# Editing a minibinder against a Fluviicola lysozyme inhibitor domain protein

The target is a C-type lysozyme inhibitor domain-containing protein from Fluviicola, or possibly one domain of it.

Target sequence: MKKNVLALLSILFLFSCGNNDSVFKKNRNMEFNCENDFKVHFKESTTITNSDSTTTISVSVKSKNLNEEYIMQQVRAASGVKYATKDGKFIFWEHQGEFSFGTEDSTYCLCE

Starting binder, 78 residues: ERERLREFAELMLEFQRAGFVSEEDVEQMMQILRNQRQRIEQMARSGASPEQIRQARQRFRRNIPTMLDFLERAAQAA

Modelled complex:
């Protein structure tokens, strides 16, 4: 135990030298085949540092009449996780294992 | 403030046990919070201005919501 304490102190000293600029980065991608021949690709990048933290989310939607990439933000929802464009027009929403894409007033498709 | 950080650490561990996030993700987020806390303490001991300390604390507080949002997304994707 006493030699293990000395080794622990040595490890902590090394970590102090190397851990001044800790960074958390995570990228996530999900692809969906949806109703009405919609295809949706969700991309997320999260970066957290000692001085800054950012999340970027894009939702690319392809269908017969639509081929767009939307920059979205996570917004508050009563349940699940909801993403919306800055103007609030387009919504991508996960609720109880189902995803949907559409507008505030109309769901265009459900996705699996 | 110390109790709030402990509660957040317990939440991260709960999410790890549930399989929503990896042990490495939790360790990286915890290390960021520990480093920020240690930096604030060092600034106080070295006589940094109150304005500098307030800004450092504000950056620390901003990281928690971003981590919570990430945890929420990870849980829904699982």
């Amino acid at each position: 135990m006493k030699k293990n304490v000395l080794a622990l102190l040595s490890i902590l000293f090394l970590f102090s030298c190397g851990n001044n600029d800790s960074v958390f980065k995570k990228n996530r991608n999900m692809e969906f085949n949806c109703e009405n021949d919609f295809k949706v690709h969700f991309k997320e990048s999260t970066t957290i540092t000692n001085s800054d933290s950012t999340t970027t989310i894009s939702v690319s939607v392809k269908s017969k009449n639509l081929n767009e990439e939307y920059i979205m933000q996570q917004v508050r929802a009563a349940s699940g996780v909801k993403y919306a464009t800055k103007d609030g027009k387009f919504i991508f929403w996960e609720h109880q294992g189902e995803f949907s894409f559409g507008t505030e007033d109309s769901t265009y498709c459900l996705c699996e | 403030e110390r109790e709030r950080l402990r509660e957040f650490a317990e939440l991260m561990l709960e999410f790890q046990r549930a399989g929503f996030v990896s042990e490495e993700d939790v360790e990286q987020m915890m290390q960021i919070l520990r480093n920020q806390r240690q930096r604030i303490e060092q600034m106080a001991r070295s006589g940094a201005s109150p304005e500098q300390i307030r800004q450092a604390r504000q950056r620390f507080r901003r990281n928690i919501p971003t981590m919570l949002d990430f945890l929420e997304r990870a849980a829904q994707a699982a």

The site spans target strands bearing F24, K26, R28, E44, I48 and Y83, and loops bearing S22, N50 and Q74. The binder meets it with helices 2 and 3.

Structures and binding changes here are computed rather than measured, reflecting how a prediction model judges each interface. Each candidate is made from the current lead, initially the starting binder.

## R to W at position 39, R to E at position 59

What follows from replacing two arginines?

Prediction: The candidate ranks lower. On helix 2, R39 grazes target N20, and on helix 3, R59 rests against target S51. Neither replacement keeps a steady contact. Binder F70 gains target T46, but binder Q36 stops packing against target N50, and binder R73 loses a backbone hydrogen bond to target R28. The losses probably outweigh the gain.

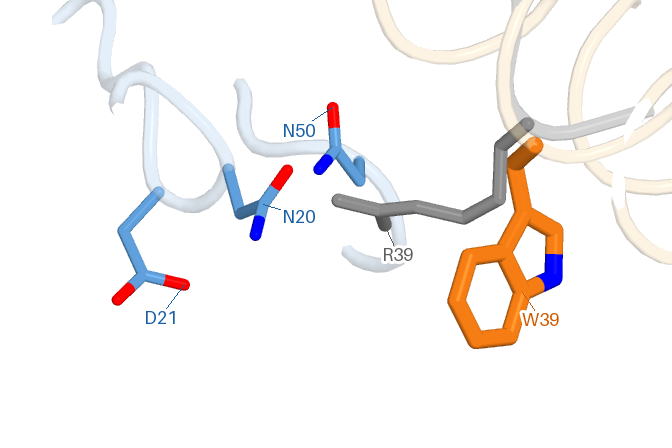
R to W at position 39 near target N20, D21 and N50, with the old side chain gray, the new orange and target residues blue. The close-ups each come from a single predicted structure, whose polar contacts are dashed; only those that persist from model to model count as bonds in the text.

## D to V at position 25, I to V at position 32, E to V at position 72

Can valine serve at these interface positions?

Prediction: The edits are predicted to weaken binding greatly, leaving no reliable pose. In the current lead, D25 forms a salt bridge with target K26, I32 nestles against target V23, F24 and I48, and E72 hydrogen-bonds to target Q74. Valine cannot make those polar bonds and is shorter than isoleucine, so any of the edits could contribute.

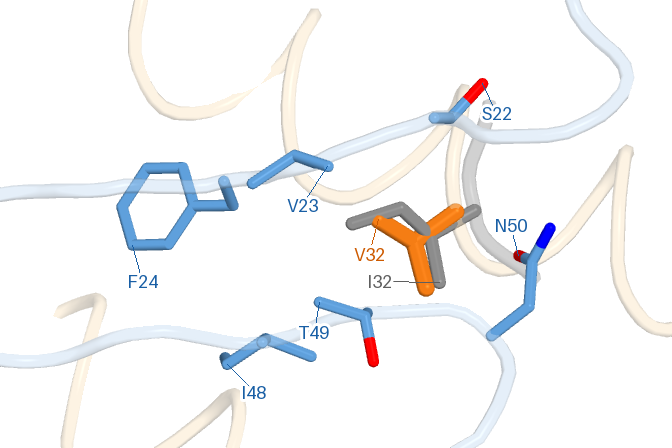
I to V at position 32, overlaid on the earlier pose, with target V23, F24 and I48.

## R to E at position 34, Q to A at position 76

How do a charge reversal and a smaller side chain fare?

Prediction: This candidate ranks higher and becomes the current lead. Position 34 has no steady target contact either way. Near the end of helix 3, A76 still meets target V81 and E94, while A77 newly reaches target M30. Alanine may let the helix settle closer, though neither edit is isolated.

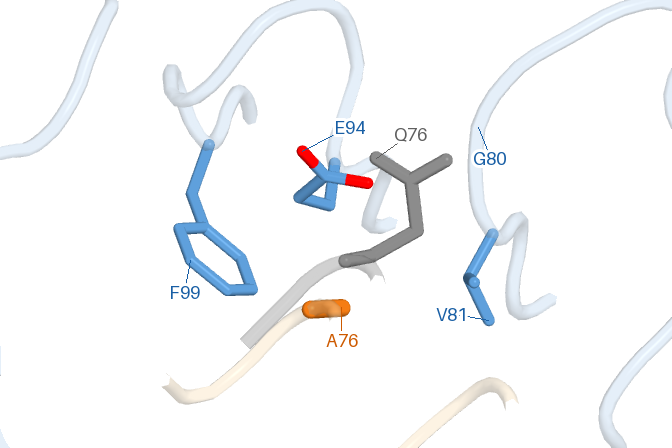
Q to A at position 76 beside target V81, E94 and F99.

## N to L at position 63, F to L at position 70, E to M at position 72

Does a more aliphatic helix 3 suit the site?

Prediction: The combination is computed to be highly unfavorable. Binder L63 loses asparagine's hydrogen bond to the target T49 backbone, M72 loses the bond to target Q74, and L70 keeps target F24 but trades K26 for T46. Binder T66 also releases target S53. Lost polar anchoring is a plausible cause.

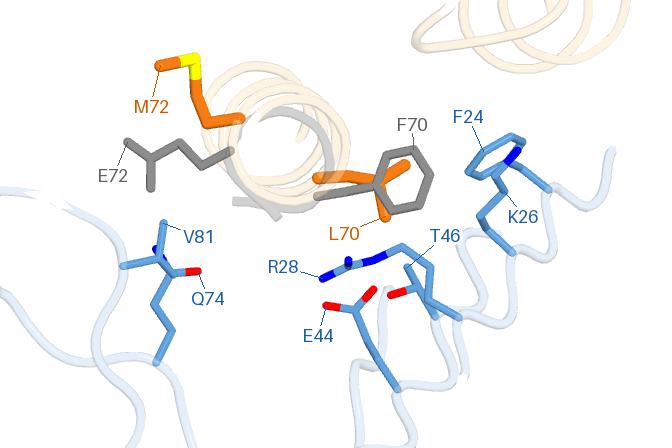
F to L at position 70 and E to M at position 72, with target F24, K26, T46 and Q74.

## R to S at position 39, A to Y at position 77

What if one side chain shrinks while another grows?

Prediction: The candidate underperforms badly in silico and cannot be placed with confidence. In the current lead, R39 lies against target N50 and A77 against target M30. Serine may be too short, or tyrosine too bulky.

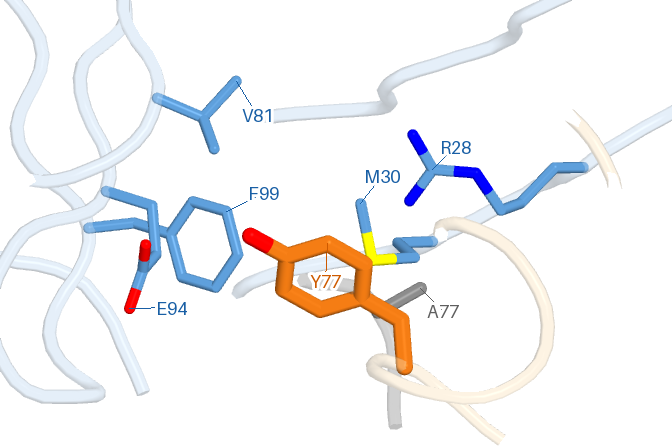
A to Y at position 77 near target R28, M30 and F99.

## R to G at position 39, Q to N at position 42, F to I at position 70

What comes of shortening these side chains?

Prediction: Binding is predicted to diminish sharply, and the pose becomes uncertain. Binder Q42 has no steady contact to lose, but R39 touches target N50, and F70 lies against target F24 and K26. Glycine may destabilize helix 2, while isoleucine lacks the ring's flat packing surface.

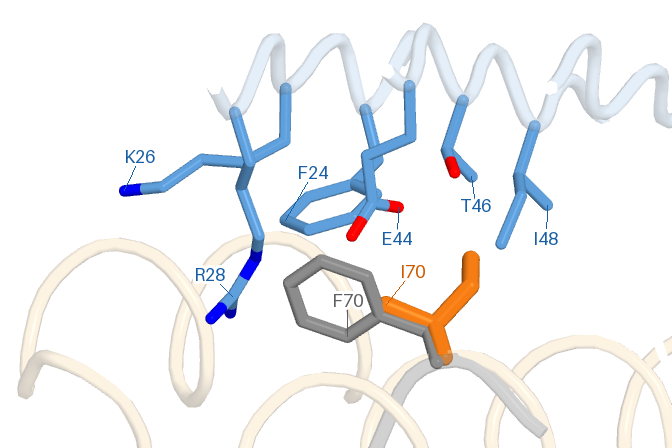
F to I at position 70, overlaid on the earlier pose, with target F24 and K26.

## Q to A at position 31, R to K at position 73

Can lysine stand in for arginine while helix 2 loses an amide?

Prediction: The pair ranks far lower, without a dependable pose. Binder Q31 touches target S22. Binder R73 forms a salt bridge with target E44, hydrogen-bonds to target T46 and Q74, and leans on target Y83. Lysine keeps the charge but probably cannot reproduce the network made by arginine's branched tip.

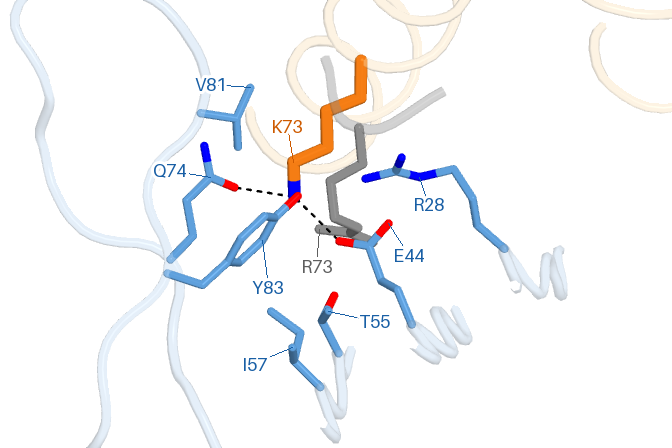
R to K at position 73 among target E44, Q74 and Y83.

## V to L at position 26, Q to E at position 36, Q to Y at position 38

How does helix 2 take these edits?

Prediction: They are computed to be strongly unfavorable, with no clear docking. Binder V26 has no steady contact and Q38 only brushes target S16, whereas Q36 hydrogen-bonds to the target N50 backbone. Glutamate lacks the amide's hydrogen-bond donor, which may matter there.

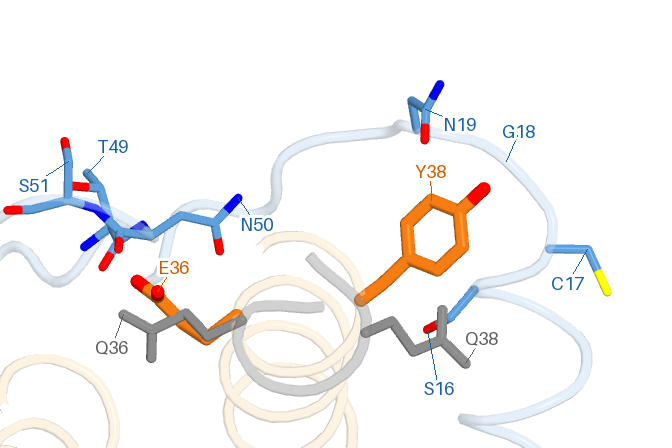
Q to Y at position 38 and Q to E at position 36, overlaid on the earlier pose, near target S16 and N50.

## D to W at position 25, E to Y at position 34

What happens when aromatics replace two acids on helix 2?

Prediction: The candidate ranks much lower, and its placement is unresolved. Binder E34 has no steady partner, but D25 touches target F24 and pairs with target K26. Tryptophan removes that charge pairing and may crowd the strand.

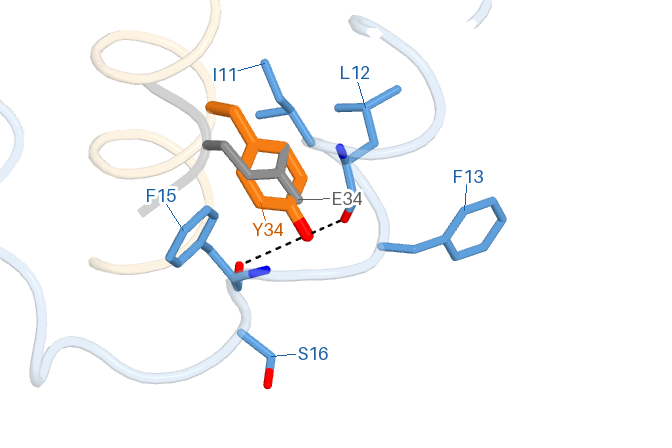
E to Y at position 34 with target L12, F15 and S16.

## E to F at position 72, R to V at position 73

Can hydrophobic residues replace these charged neighbors?

Prediction: The edits are predicted to weaken binding severely, and no trustworthy pose emerges. Both original residues hydrogen-bond to target Q74, and R73 also bonds to target E44 and T46. Neither new side chain can do so, which likely leaves this polar patch unsatisfied.

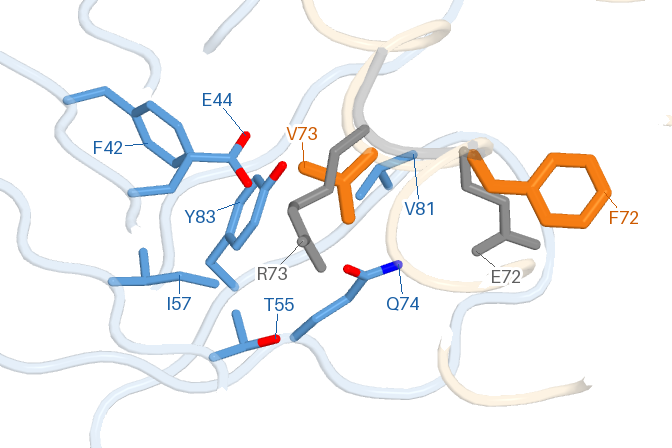
R to V at position 73 and E to F at position 72, overlaid on the earlier pose, near target E44, Q74 and Y83.

## R to E at position 39, F to V at position 70

What do an acid and a small branched residue do here?

Prediction: Together they underperform by a wide margin in silico, with no settled pose. Valine probably covers target F24 and K26 less well than binder F70 does, and glutamate may disturb the contact between binder position 39 and target N50.

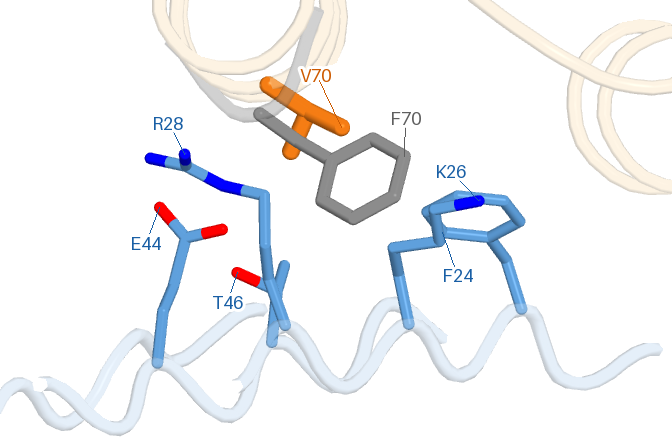
F to V at position 70 beside target F24 and K26.

## E to M at position 34, Q to M at position 42

Do methionines on helix 2 make a difference?

Prediction: The candidate ranks far lower and lacks a reliable pose. Neither original residue steadily touches the target, so the contacts do not explain this result.

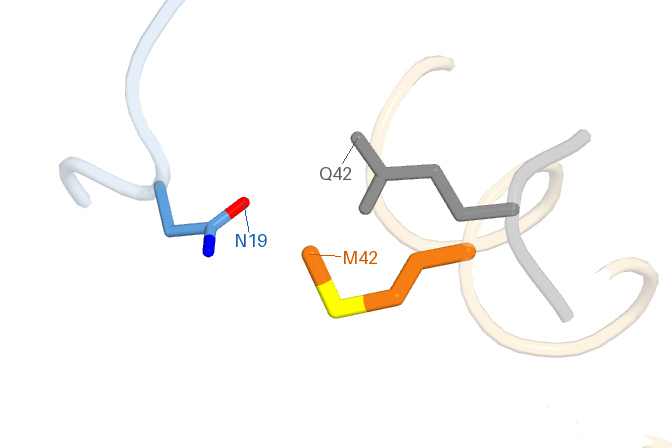
Q to M at position 42, overlaid on the earlier pose, near target N19.

## R to S at position 6, Q to N at position 28

What is the effect of trimming side chains on helices 1 and 2?

Prediction: Binding is predicted to diminish greatly, with the docking in doubt. Binder R6 has no steady contact, while Q28 rests on target F24. The shorter asparagine may fail to reach that ring.

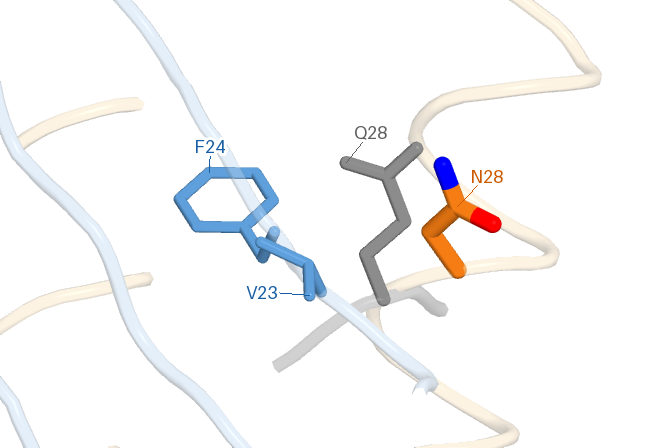
Q to N at position 28 beside target V23 and F24.

## Q to K at position 31, F to Y at position 70

How do an added positive charge and a ring hydroxyl fare?

Prediction: They are predicted to boost binding, and both enter the current lead. Binder K31 exchanges contact with target S22 for a salt bridge to target D21. Binder Y70 retains target F24 and K26, adds T46, and hydrogen-bonds to R28. Elsewhere, binder D69 pairs with target R76 and binder A77 reaches target R28, although binder T66 stops packing against target S53. Either edit could supply the gain.

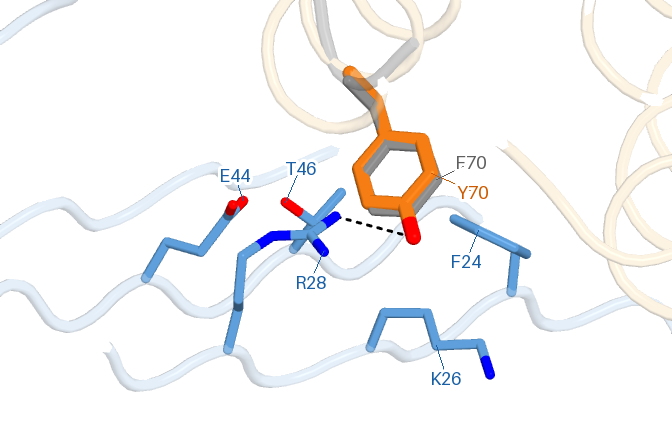
F to Y at position 70 among target F24, K26, R28 and T46.

## F to Y at position 15, R to L at position 37, D to N at position 69

What does one edit on each helix do?

Prediction: The candidate outperforms the current lead in silico and replaces it. Positions 15 and 37 make no steady target contact before or after. Binder N69 keeps target Q74 but gives up the salt bridge to target R76, while binder K31 gains packing against target S22. These contacts do not clearly explain the improvement.

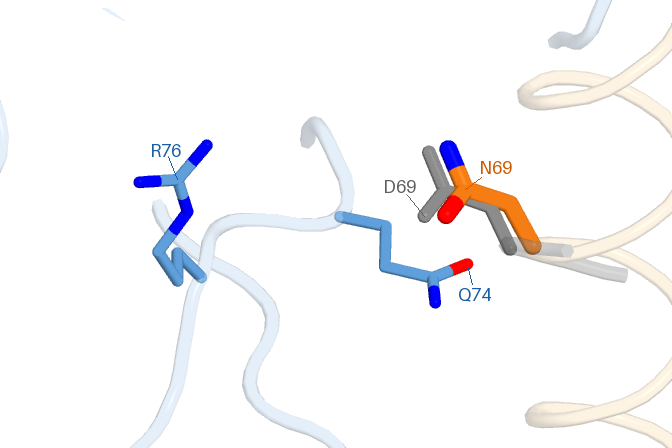
D to N at position 69 beside target Q74 and R76.

## Q to L at position 36, N to D at position 69

What if aspartate returns alongside a new leucine?

Prediction: The pair is computed to be very unfavorable. Binder L36 still touches target N50 but loses the backbone hydrogen bond, and binder N63 loses its bonds to target T49 and S53. Binder D69 keeps target Q74 without recovering its salt bridge. Earlier leads tolerate D69, so leucine is the likelier cause, though it is not tested alone.

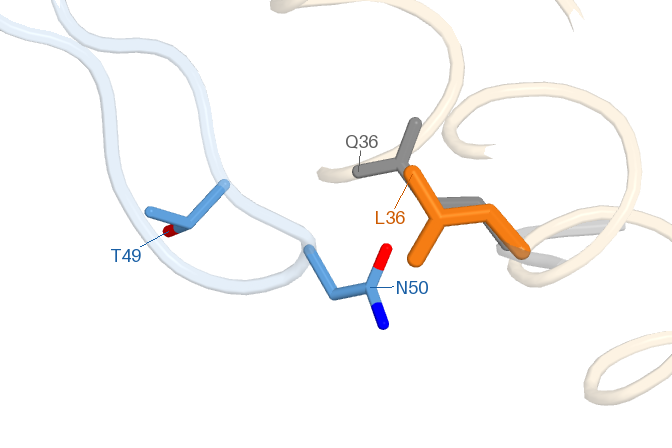
Q to L at position 36 beside target T49 and N50.

## The final design and what the predictions favor

The best design ranks far higher than the start and has a confidently predicted interface. It carries Y15, K31, E34, L37, N69, Y70 and A76.

Final sequence: ERERLREFAELMLEYQRAGFVSEEDVEQMMKILENQLQRIEQMARSGASPEQIRQARQRFRRNIPTMLNYLERAAAAA

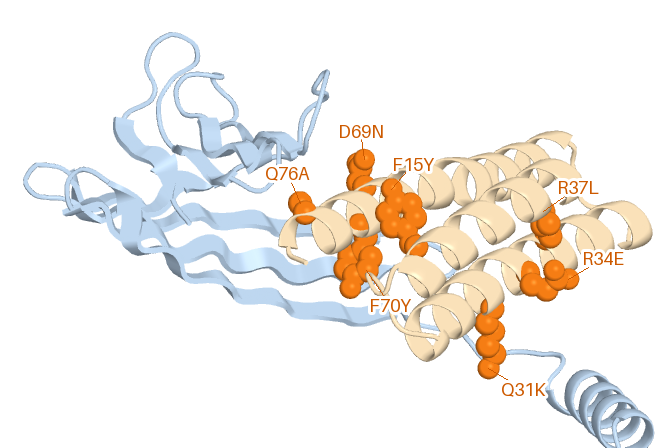
The final complex, with the target pale blue, the binder pale orange and side chains that differ from the start as orange spheres.

The predictions favor a packed center, with binder Q28, M29 and I32 against target F24, and binder I32, T66 and M67 against target I48. Binder position 70 appears to want an aromatic ring, with tyrosine also bonding to target R28. Alanine suits positions 76 and 77.

Around that center, they favor specific polar partners: binder D25 for target K26, amides at binder positions 36 and 63 for the target backbone at N50 and T49, and binder E72 and R73 for target Q74, with the arginine also engaging target E44.

They disfavor aliphatic residues at position 70, shortening the central side chains, and replacing those polar partners, even with similar residues. Because every candidate combines edits, these preferences for individual positions remain inferences.